# Designing a nanobody against a Collibacillus ludicampi protein

The target is the 2-oxoglutarate dehydrogenase E1 component/KDG C-terminal domain-containing protein from Collibacillus ludicampi.

Target sequence, possibly one domain of the protein: MRVLDDPYTANNGKEVERLILCTGKVAIDLSAALETGAFATNRLAIVRVEQLYPFPQDDLLQVLKRYPRLREVVWVQEEPKNMGAWMYMQPRLQALIHTPLRYIGWPERSSPAEGMADVHEGNQKQIIDKTLNFD

Starting nanobody, numbered sequentially like the target: EVQLVESGGGLVQPGGSLRLSCTTSTSFFSRMEMGWYRQAPGKQRELVASITSGGGTKYADSMKGRFTISRDNARNTVFLEMNNLTTEDTAVYYCNAKFDPDEFDTYYYWGQGTQVTVSS

Structure prediction before any mutation:
């Protein structure tokens, strides 16, 4: 499957206000965070984009139809802005949606930051918290 | 809650001029990067011009010298002056705002668009 909808909200999408799009490990981290009970909310949906190329336009449109009350679409990644899928996804997502588009992730990087594991771990938690918290 | 309202579109003859305006009510307009994008039928939305919070501007190559972006922070307004228009400039023009509240979070806001039609 090219796009995996949220298993908990796909049949009850009218309350969802934030659609979270992600790929790779960050999707797993987000799901794990929700399962802890710290962010139990029916106002968000986590949707995994498993295949980026060719762009899964029809699958994404079907997902969008399930969530008629969206206030924003959020792309979440743990790669720096210029090194993950954001640069590919942003113009394509922008063409599909009429809500604000939001990026949550590492900023653009021009120099290596390897060896800063403690900083990376704190930034990862901040990314998860920003993604799953309302205000 | 951030709303962008475009105005100034319409029908104009080739060689004519239009001035587009985009106004927002947000208190953080001066911290936003503002821009104009356009989308012609059957085409992808493309950047026309952008202006940073500090006033730096960027233009798509095809607009060379015909379009000017400017901003008025006191009135929360961004402008696009379009001169020497051709039929290839016919499109819906969208106001865009980019806001970075911090280094990990970026918001992209869009207006509803205003139609520009260049036709004899």
């Amino acid at each position: 499957m090219r796009v995996l909808d949220d298993p908990y909200t796909a049949n009850n999408g009218k309350e969802v206000e934030r659609l979270i799009l992600c790929t790779g490990k960050v999707a797993i981290d987000l799901s794990a965070a929700l399962e802890t009970g710290a962010f139990a909310t029916n106002r968000l949906a986590i949707v995994r984009v498993e295949q980026l190329y060719p762009f899964p336009q029809d699958d994404l449109l079907q997902v969008l139809k399930r969530y008629p009350r969206l206030r924003e679409v959020v792309w979440v990644q743990e790669e720096p802005k210029n090194m993950g899928a954001w640069m590919y996804m942003q113009p394509r997502l922008q063409a599909l949606i009429h809500t604000p588009l939001r990026y949550i992730g590492w900023p653009e990087r021009s120099s290596p930051a390897e060896g800063m594991a403690d900083v990376h771990e704190g930034n990862q938690k901040q990314i998860i918290d920003k993604t799953l918290n309302f205000d | 809650e951030v709303q962008l309202v475009e105005s100034g579109g319409g029908l104009v003859q080739p060689g004519g001029s239009l001035r587009l305006s985009c106004t927002t009510s947000t208190s953080f307009f001066s911290r936003m990067e503002m821009g104009w994008y356009r989308q012609a039928p059957g085409k992808q939305r493309e950047l026309v011009a952008s202006i940073t919070s500090g006033g730096g501007t960027k233009y798509a190559d095809s607009m060379k010298g015909r379009f000017t972006i400017s901003r008025d922070n006191a009135r929360n307004t961004v402008f696009l002056e379009m001169n020497n228009l051709t039929t290839e400039d016919t499109a819906v023009y969208y106001c865009n705002a980019k806001f970075d509240p911090d280094e990990f979070d970026t918001y992209y806001y869009w207006g509803q668009g205003t139609q520009v039609t260049v036709s004899s």

All structures and binding outcomes here are computed, and none has been checked by experiment.

1. In what direction, if any, does T106W+Y108S move binding? In the binder's CDR3 loop, T106 hydrogen-bonds to target K81 and Y108 rests against target W86 and L101, while their backbones pair with target Y103 and L101, respectively. The prediction moves sharply downward. No reliable pose emerges, perhaps because tryptophan crowds one site while serine leaves a hydrophobic patch uncovered at the other.

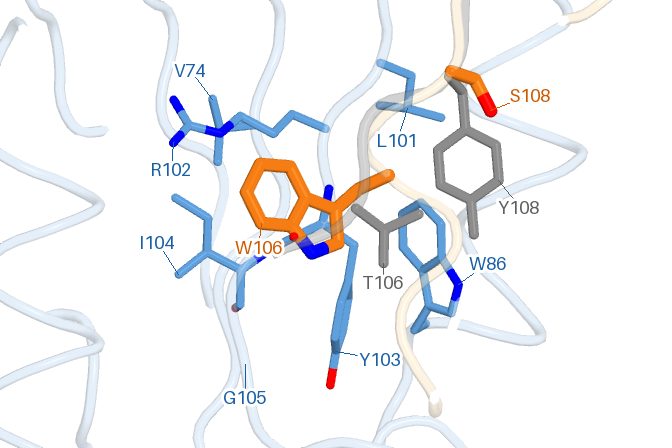
T106W+Y108S is laid onto the parent's pose, with old side chains gray, new ones orange and target residues, including W86, L101 and Y103, blue. Only one of the repeated predictions is pictured each time, with dashes for its possible hydrogen bonds; the text goes by what most predictions agree on, which may be fewer bonds.

2. How is binding affected by T106F+Y109P, which replaces the same threonine and a tyrosine lying against target P100? Very negatively, according to the prediction. The variant cannot be placed with confidence. Phenylalanine cannot make threonine's side-chain hydrogen bond and proline may distort the nearby backbone pairing, so either could be responsible.

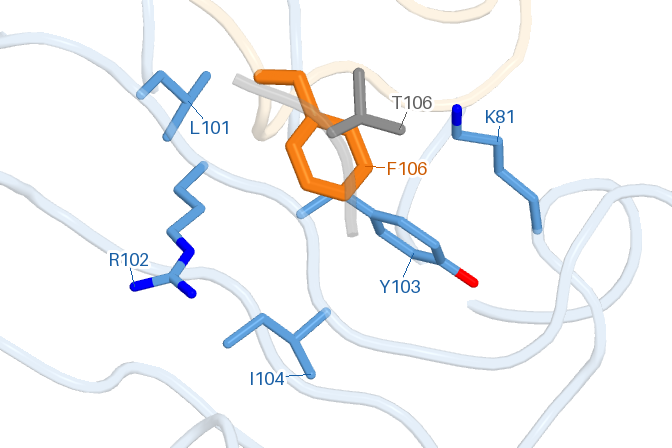
T106F is overlaid on the parent's pose near target K81, R102 and Y103.

3. Does F104N+Y108M compromise binding relative to the parent? Binder F104 pairs with the backbone of target G105 and nestles among target W106, P107, N123, Q126, I127 and K130, while binder Y108 covers target W86 and L101. Yes, predicted binding suffers badly. There is no convincing pose, plausibly because neither a small amide nor a flexible methionine replaces the broad face of an aromatic ring.

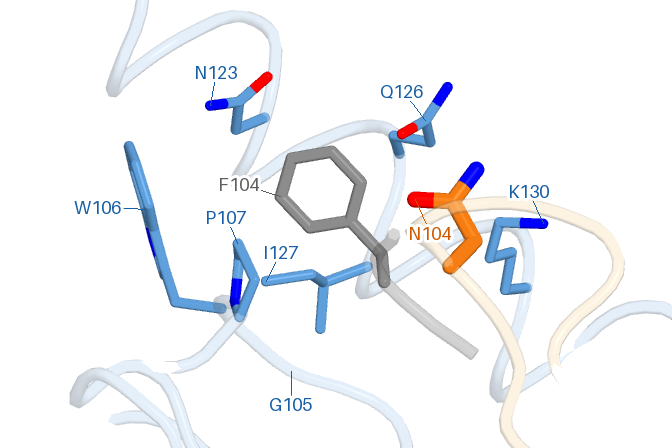
F104N is shown on the parent's pose among target W106, P107, Q126 and K130.

4. Is F104N+T106E a help, a hindrance or neither? It replaces both the ring beside target P107 and the hydroxyl that bonds to target K81. It is predicted to be a major hindrance, and the binder's placement is uncertain. Glutamate could in principle pair with that lysine, but any attraction seems too little to offset the loss of the ring, the threonine or both.

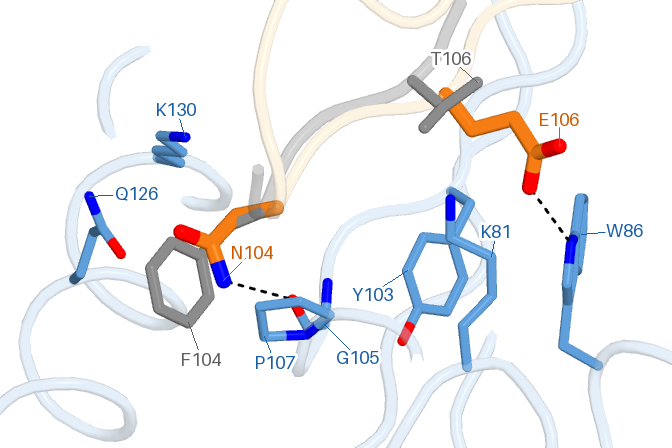
F104N+T106E appears with target K81, Y103, P107 and K130.

5. Is Y107P a neutral change, given that binder Y107 lies along target R102 and hydrogen-bonds to it? No, it is predicted to be highly detrimental, and it leaves no dependable pose. Proline removes those side-chain contacts and constrains the chain between two residues that pair with the target's backbone. The damage may come from either effect.

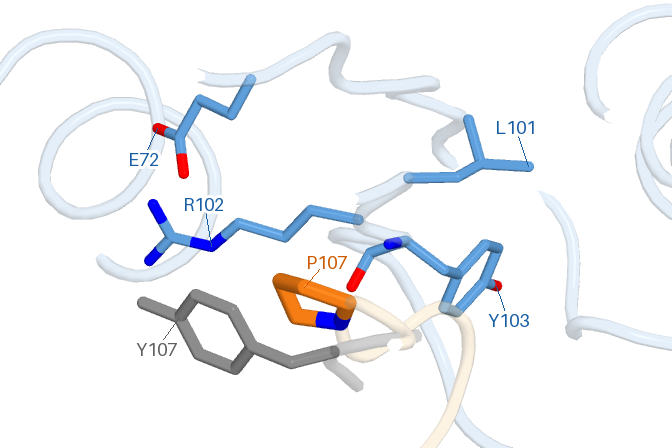
Y107P is superimposed on the parent's pose beside target E72 and R102.

6. True or false: with E33G+M34L, at two CDR1 positions that make no consistent target contact, the variant binds less well than the parent? False: it is predicted to bind better, and it becomes the new parent. Neither new residue engages the target steadily, so contacts do not explain the gain. An indirect effect on how the binder's loops sit is possible.

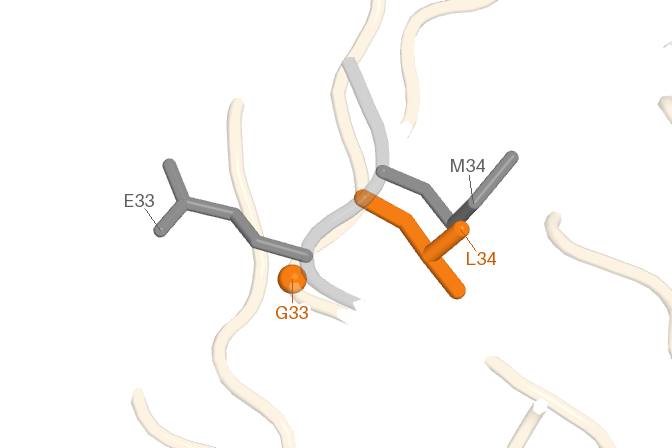
E33G+M34L is shown with no target residue near enough to draw.

7. Which way does E103M+T106L move binding? Binder E103 leans on target P107, and binder T106 still bonds to target K81 and the backbone of Y103. Predicted binding falls steeply, and no trustworthy pose remains. Every replacement of this threonine so far is larger and lacks its hydroxyl and strand-favoring beta branch, which may matter, although each comes with a second substitution.

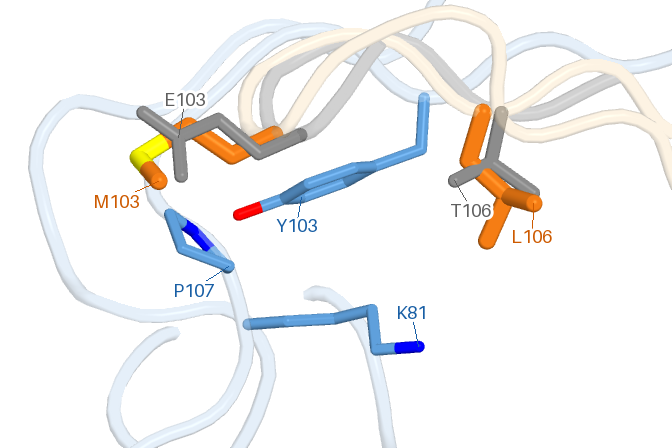
E103M+T106L is seen alongside target K81, Y103 and P107.

8. How does binding respond to P101R, at a CDR3 proline with no lasting target contact? Positively, in the prediction, and the substitution is carried forward. The arginine sits near target R102, a pairing of like charges that hardly explains the gain. Elsewhere, binder Y107 now touches and hydrogen-bonds to target E72, while binder T106 loses its bond to target K81. The substitution may let the loop settle differently.

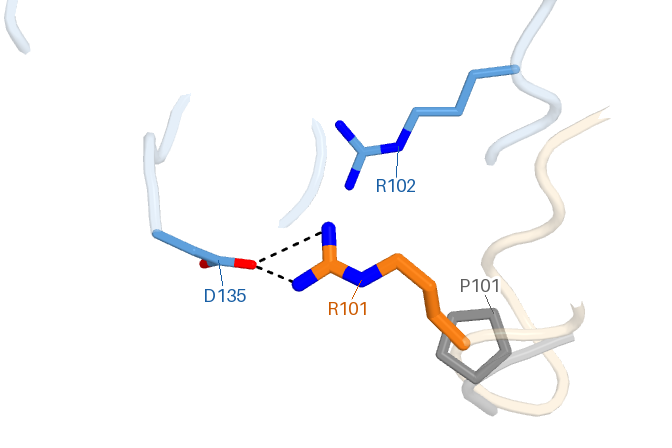
P101R is pictured with target R102 and D135.

9. Does F99L+Y107R compromise binding? Binder F99 has no stable contact with the target, whereas binder Y107 touches and hydrogen-bonds to target E72 and R102. Yes, predicted binding is weaker. Binder R107 stays against target R102 despite their shared charge, but the tyrosine's hydrogen bonds are gone, which may contribute to the loss. Target K81 also switches its hydrogen bond from binder Y108 to binder T106.

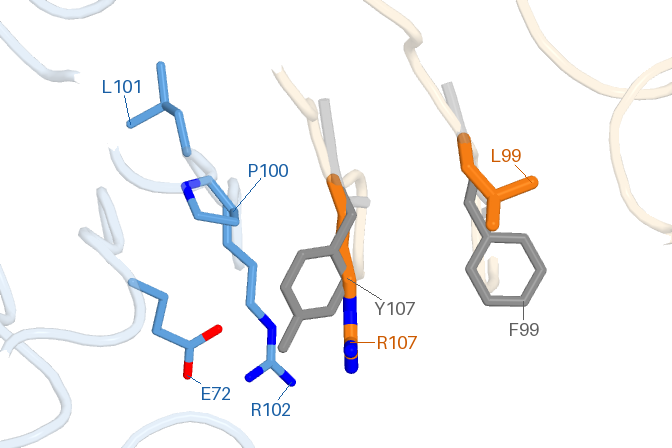
F99L+Y107R is shown with target E72, P100, L101 and R102.

10. What is the verdict on K58D+Y107R: help, hindrance or neither? The same tyrosine beside target E72 and R102 is replaced, along with a CDR2 lysine that has no regular target contact. The predicted verdict is a hindrance. Binder R107 again meets target R102, and the binder's framework gains hydrogen bonds from Q44 to target Q57 and from R45 to target I97 and H98. These apparently fail to make up for bonds lost by binder Y107, Y108 and W110.

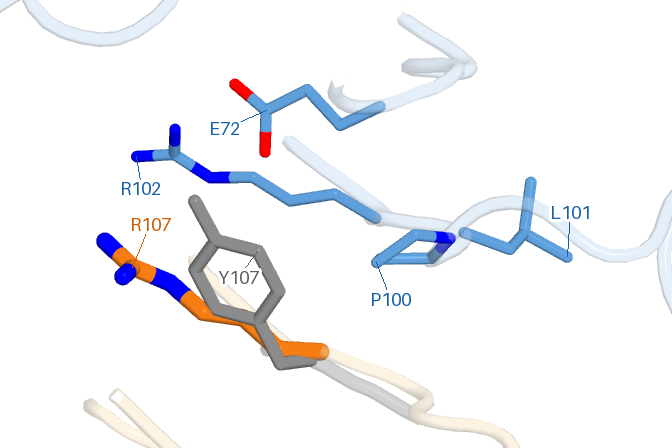
Y107R appears beside target E72, P100, L101 and R102.

11. Is R101T+E103D neutral for binding? Binder R101 lies near target R102, and binder E103 only grazes target G105 and P107. No, it is computed to be strongly detrimental. The threonine finds no steady partner, the aspartate grazes the same residues, and binder Y107 loses its hold on target E72. Such modest changes do not fully explain the drop, though altered loop shape might.

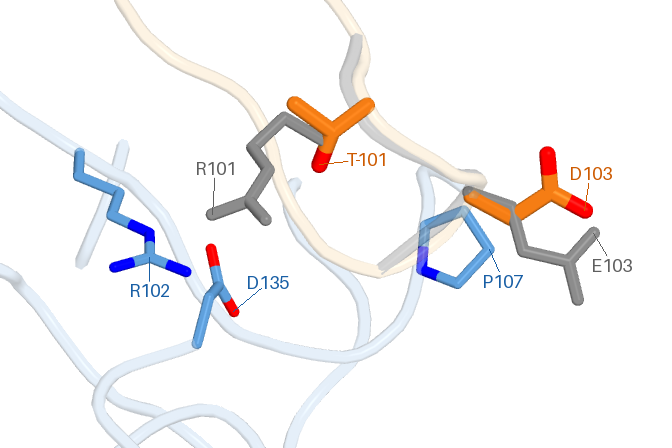
R101T+E103D is drawn with target R102, P107 and D135.

12. True or false: F28L+Y107R binds less well than the parent? Binder F28, in CDR1, makes no persistent target contact, while binder Y107 bonds to target E72 and R102. True, and by a wide predicted margin. Binder R107 lies against target R102, and binder Q44 and R45 reach target Q57, A95 and H98, but binder Y108 and W110 lose hydrogen bonds. The contacts resemble those of variant 10, so the larger drop may reflect a structural role for binder F28.

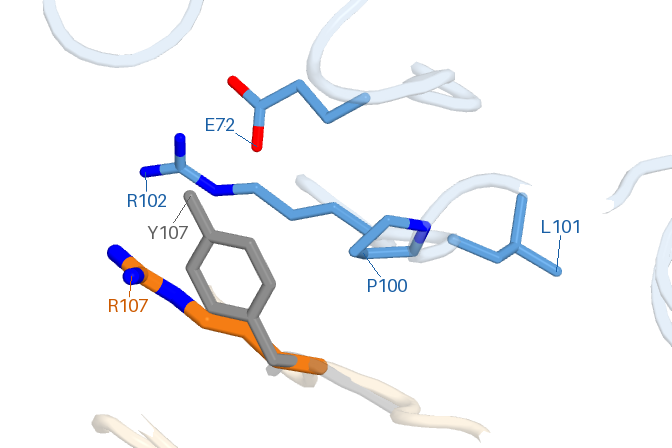
Y107R is viewed near target E72, P100, L101 and R102.

13. In what direction does F104K+Y108Q take binding? Binder F104 sits against target W106, P107, Q126 and K130, while binder Y108 covers target W86 and hydrogen-bonds to target K81. Far downward, in the prediction, with no credible pose. As in variant 3, losing both rings probably costs packing, and the new lysine might also be repelled by target K130.

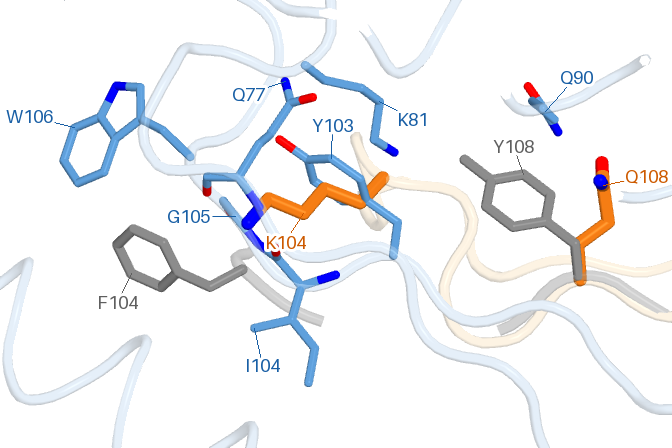
F104K+Y108Q is laid over the parent's pose near target K81, Q90, G105 and W106.

14. How is binding affected by K98E+Y107R? Binder K98 sits close to another positive charge, target K81, and binder Y107 bonds to target E72 and R102. Positively: predicted binding improves, and this variant becomes the parent. Binder E98 only brushes target K81, while binder R107 rests against target R102. Binder Q44 bonds to target Q57, and binder R45 to the backbone of target Q94 and I97. Meanwhile, binder Y108 loses its bond to target K81 and binder Y109 leaves target P100. Since Y107R and similar framework contacts also occur in poorer variants, relief of the repulsion between the lysines is the likeliest explanation, although K98E is never tested alone.

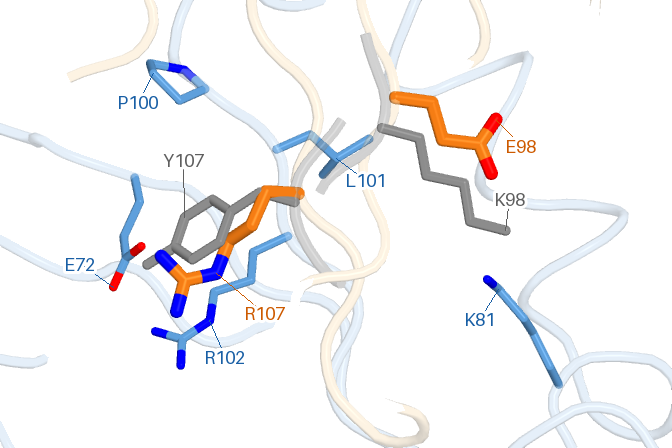
K98E+Y107R is shown with target E72, K81 and R102.

15. Does D102F+F104Y compromise binding relative to this parent? Binder D102 forms a salt bridge with target K130, and binder F104 fills the site lined by target W106, P107, N123, Q126 and K130. Yes, predicted binding is severely compromised, and no pose is well supported. Phenylalanine cannot keep the salt bridge, and tyrosine's extra hydroxyl may fit poorly, but the two effects cannot be separated.

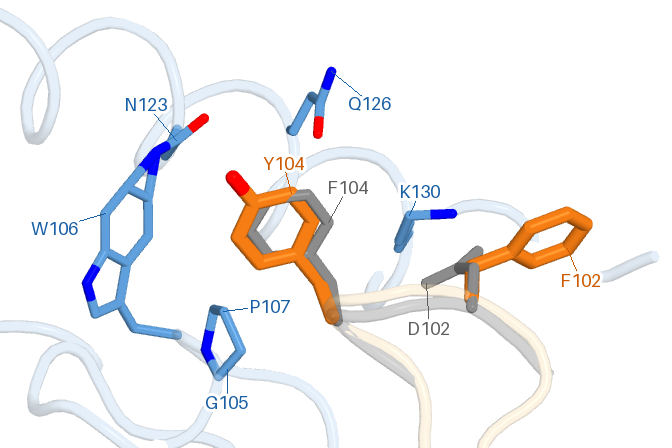
D102F+F104Y appears with target W106, P107, N123, Q126 and K130.

The best design overall is variant 14, which carries E33G+M34L+K98E+P101R+Y107R. It is predicted to bind far better than the starting nanobody, with moderate confidence in the modelled interface.

Final sequence: EVQLVESGGGLVQPGGSLRLSCTTSTSFFSRMGLGWYRQAPGKQRELVASITSGGGTKYADSMKGRFTISRDNARNTVFLEMNNLTTEDTAVYYCNAEFDRDEFDTRYYWGQGTQVTVSS

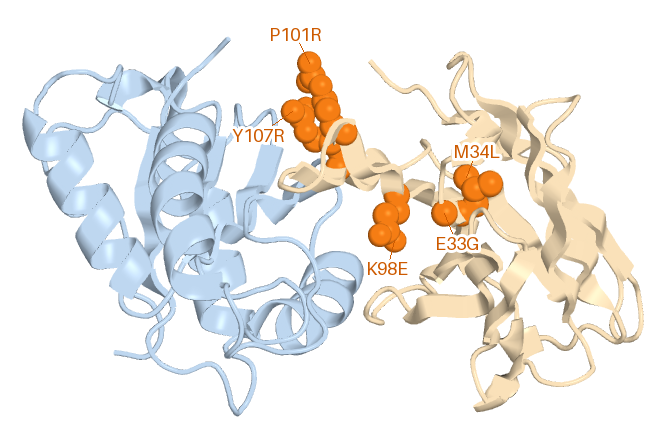
The whole final complex has the target in pale blue, the binder in pale orange and the side chains that differ from the start as orange spheres.

The predictions favor a CDR3 that runs along the target's strand, with binder F104, T106 and Y108 pairing backbone to backbone with target G105, Y103 and L101. The preferred side chains appear to be phenylalanine at binder position 104, a small polar threonine at 106 near target K81, and an aromatic ring at 108 over target W86. Every variant altering these positions fares much worse, although none is changed alone.

Around this core, the predictions favor acidic residues facing the target's positive charges. Binder D100 pairs with target K81, binder D102 with target K130, and binder D105 with target R102 and K130. Glutamate also seems preferable to lysine at binder position 98. Charge is not the whole story, since the best design has two arginines in this loop, one directly against target R102. The binder's framework extends the interface, with aromatic Y37, Y94 and W110 and polar Q44 and R45 together meeting target Q57, Q94, A95, I97 and H98.

The predictions also favor keeping binder G33 and L34 as a pair, along with R101, though their benefit may be indirect. They argue against proline in or beside the paired stretch, larger residues at binder position 106, removing the rings at 104 and 108, and probably giving up the salt bridge from binder D102 to target K130.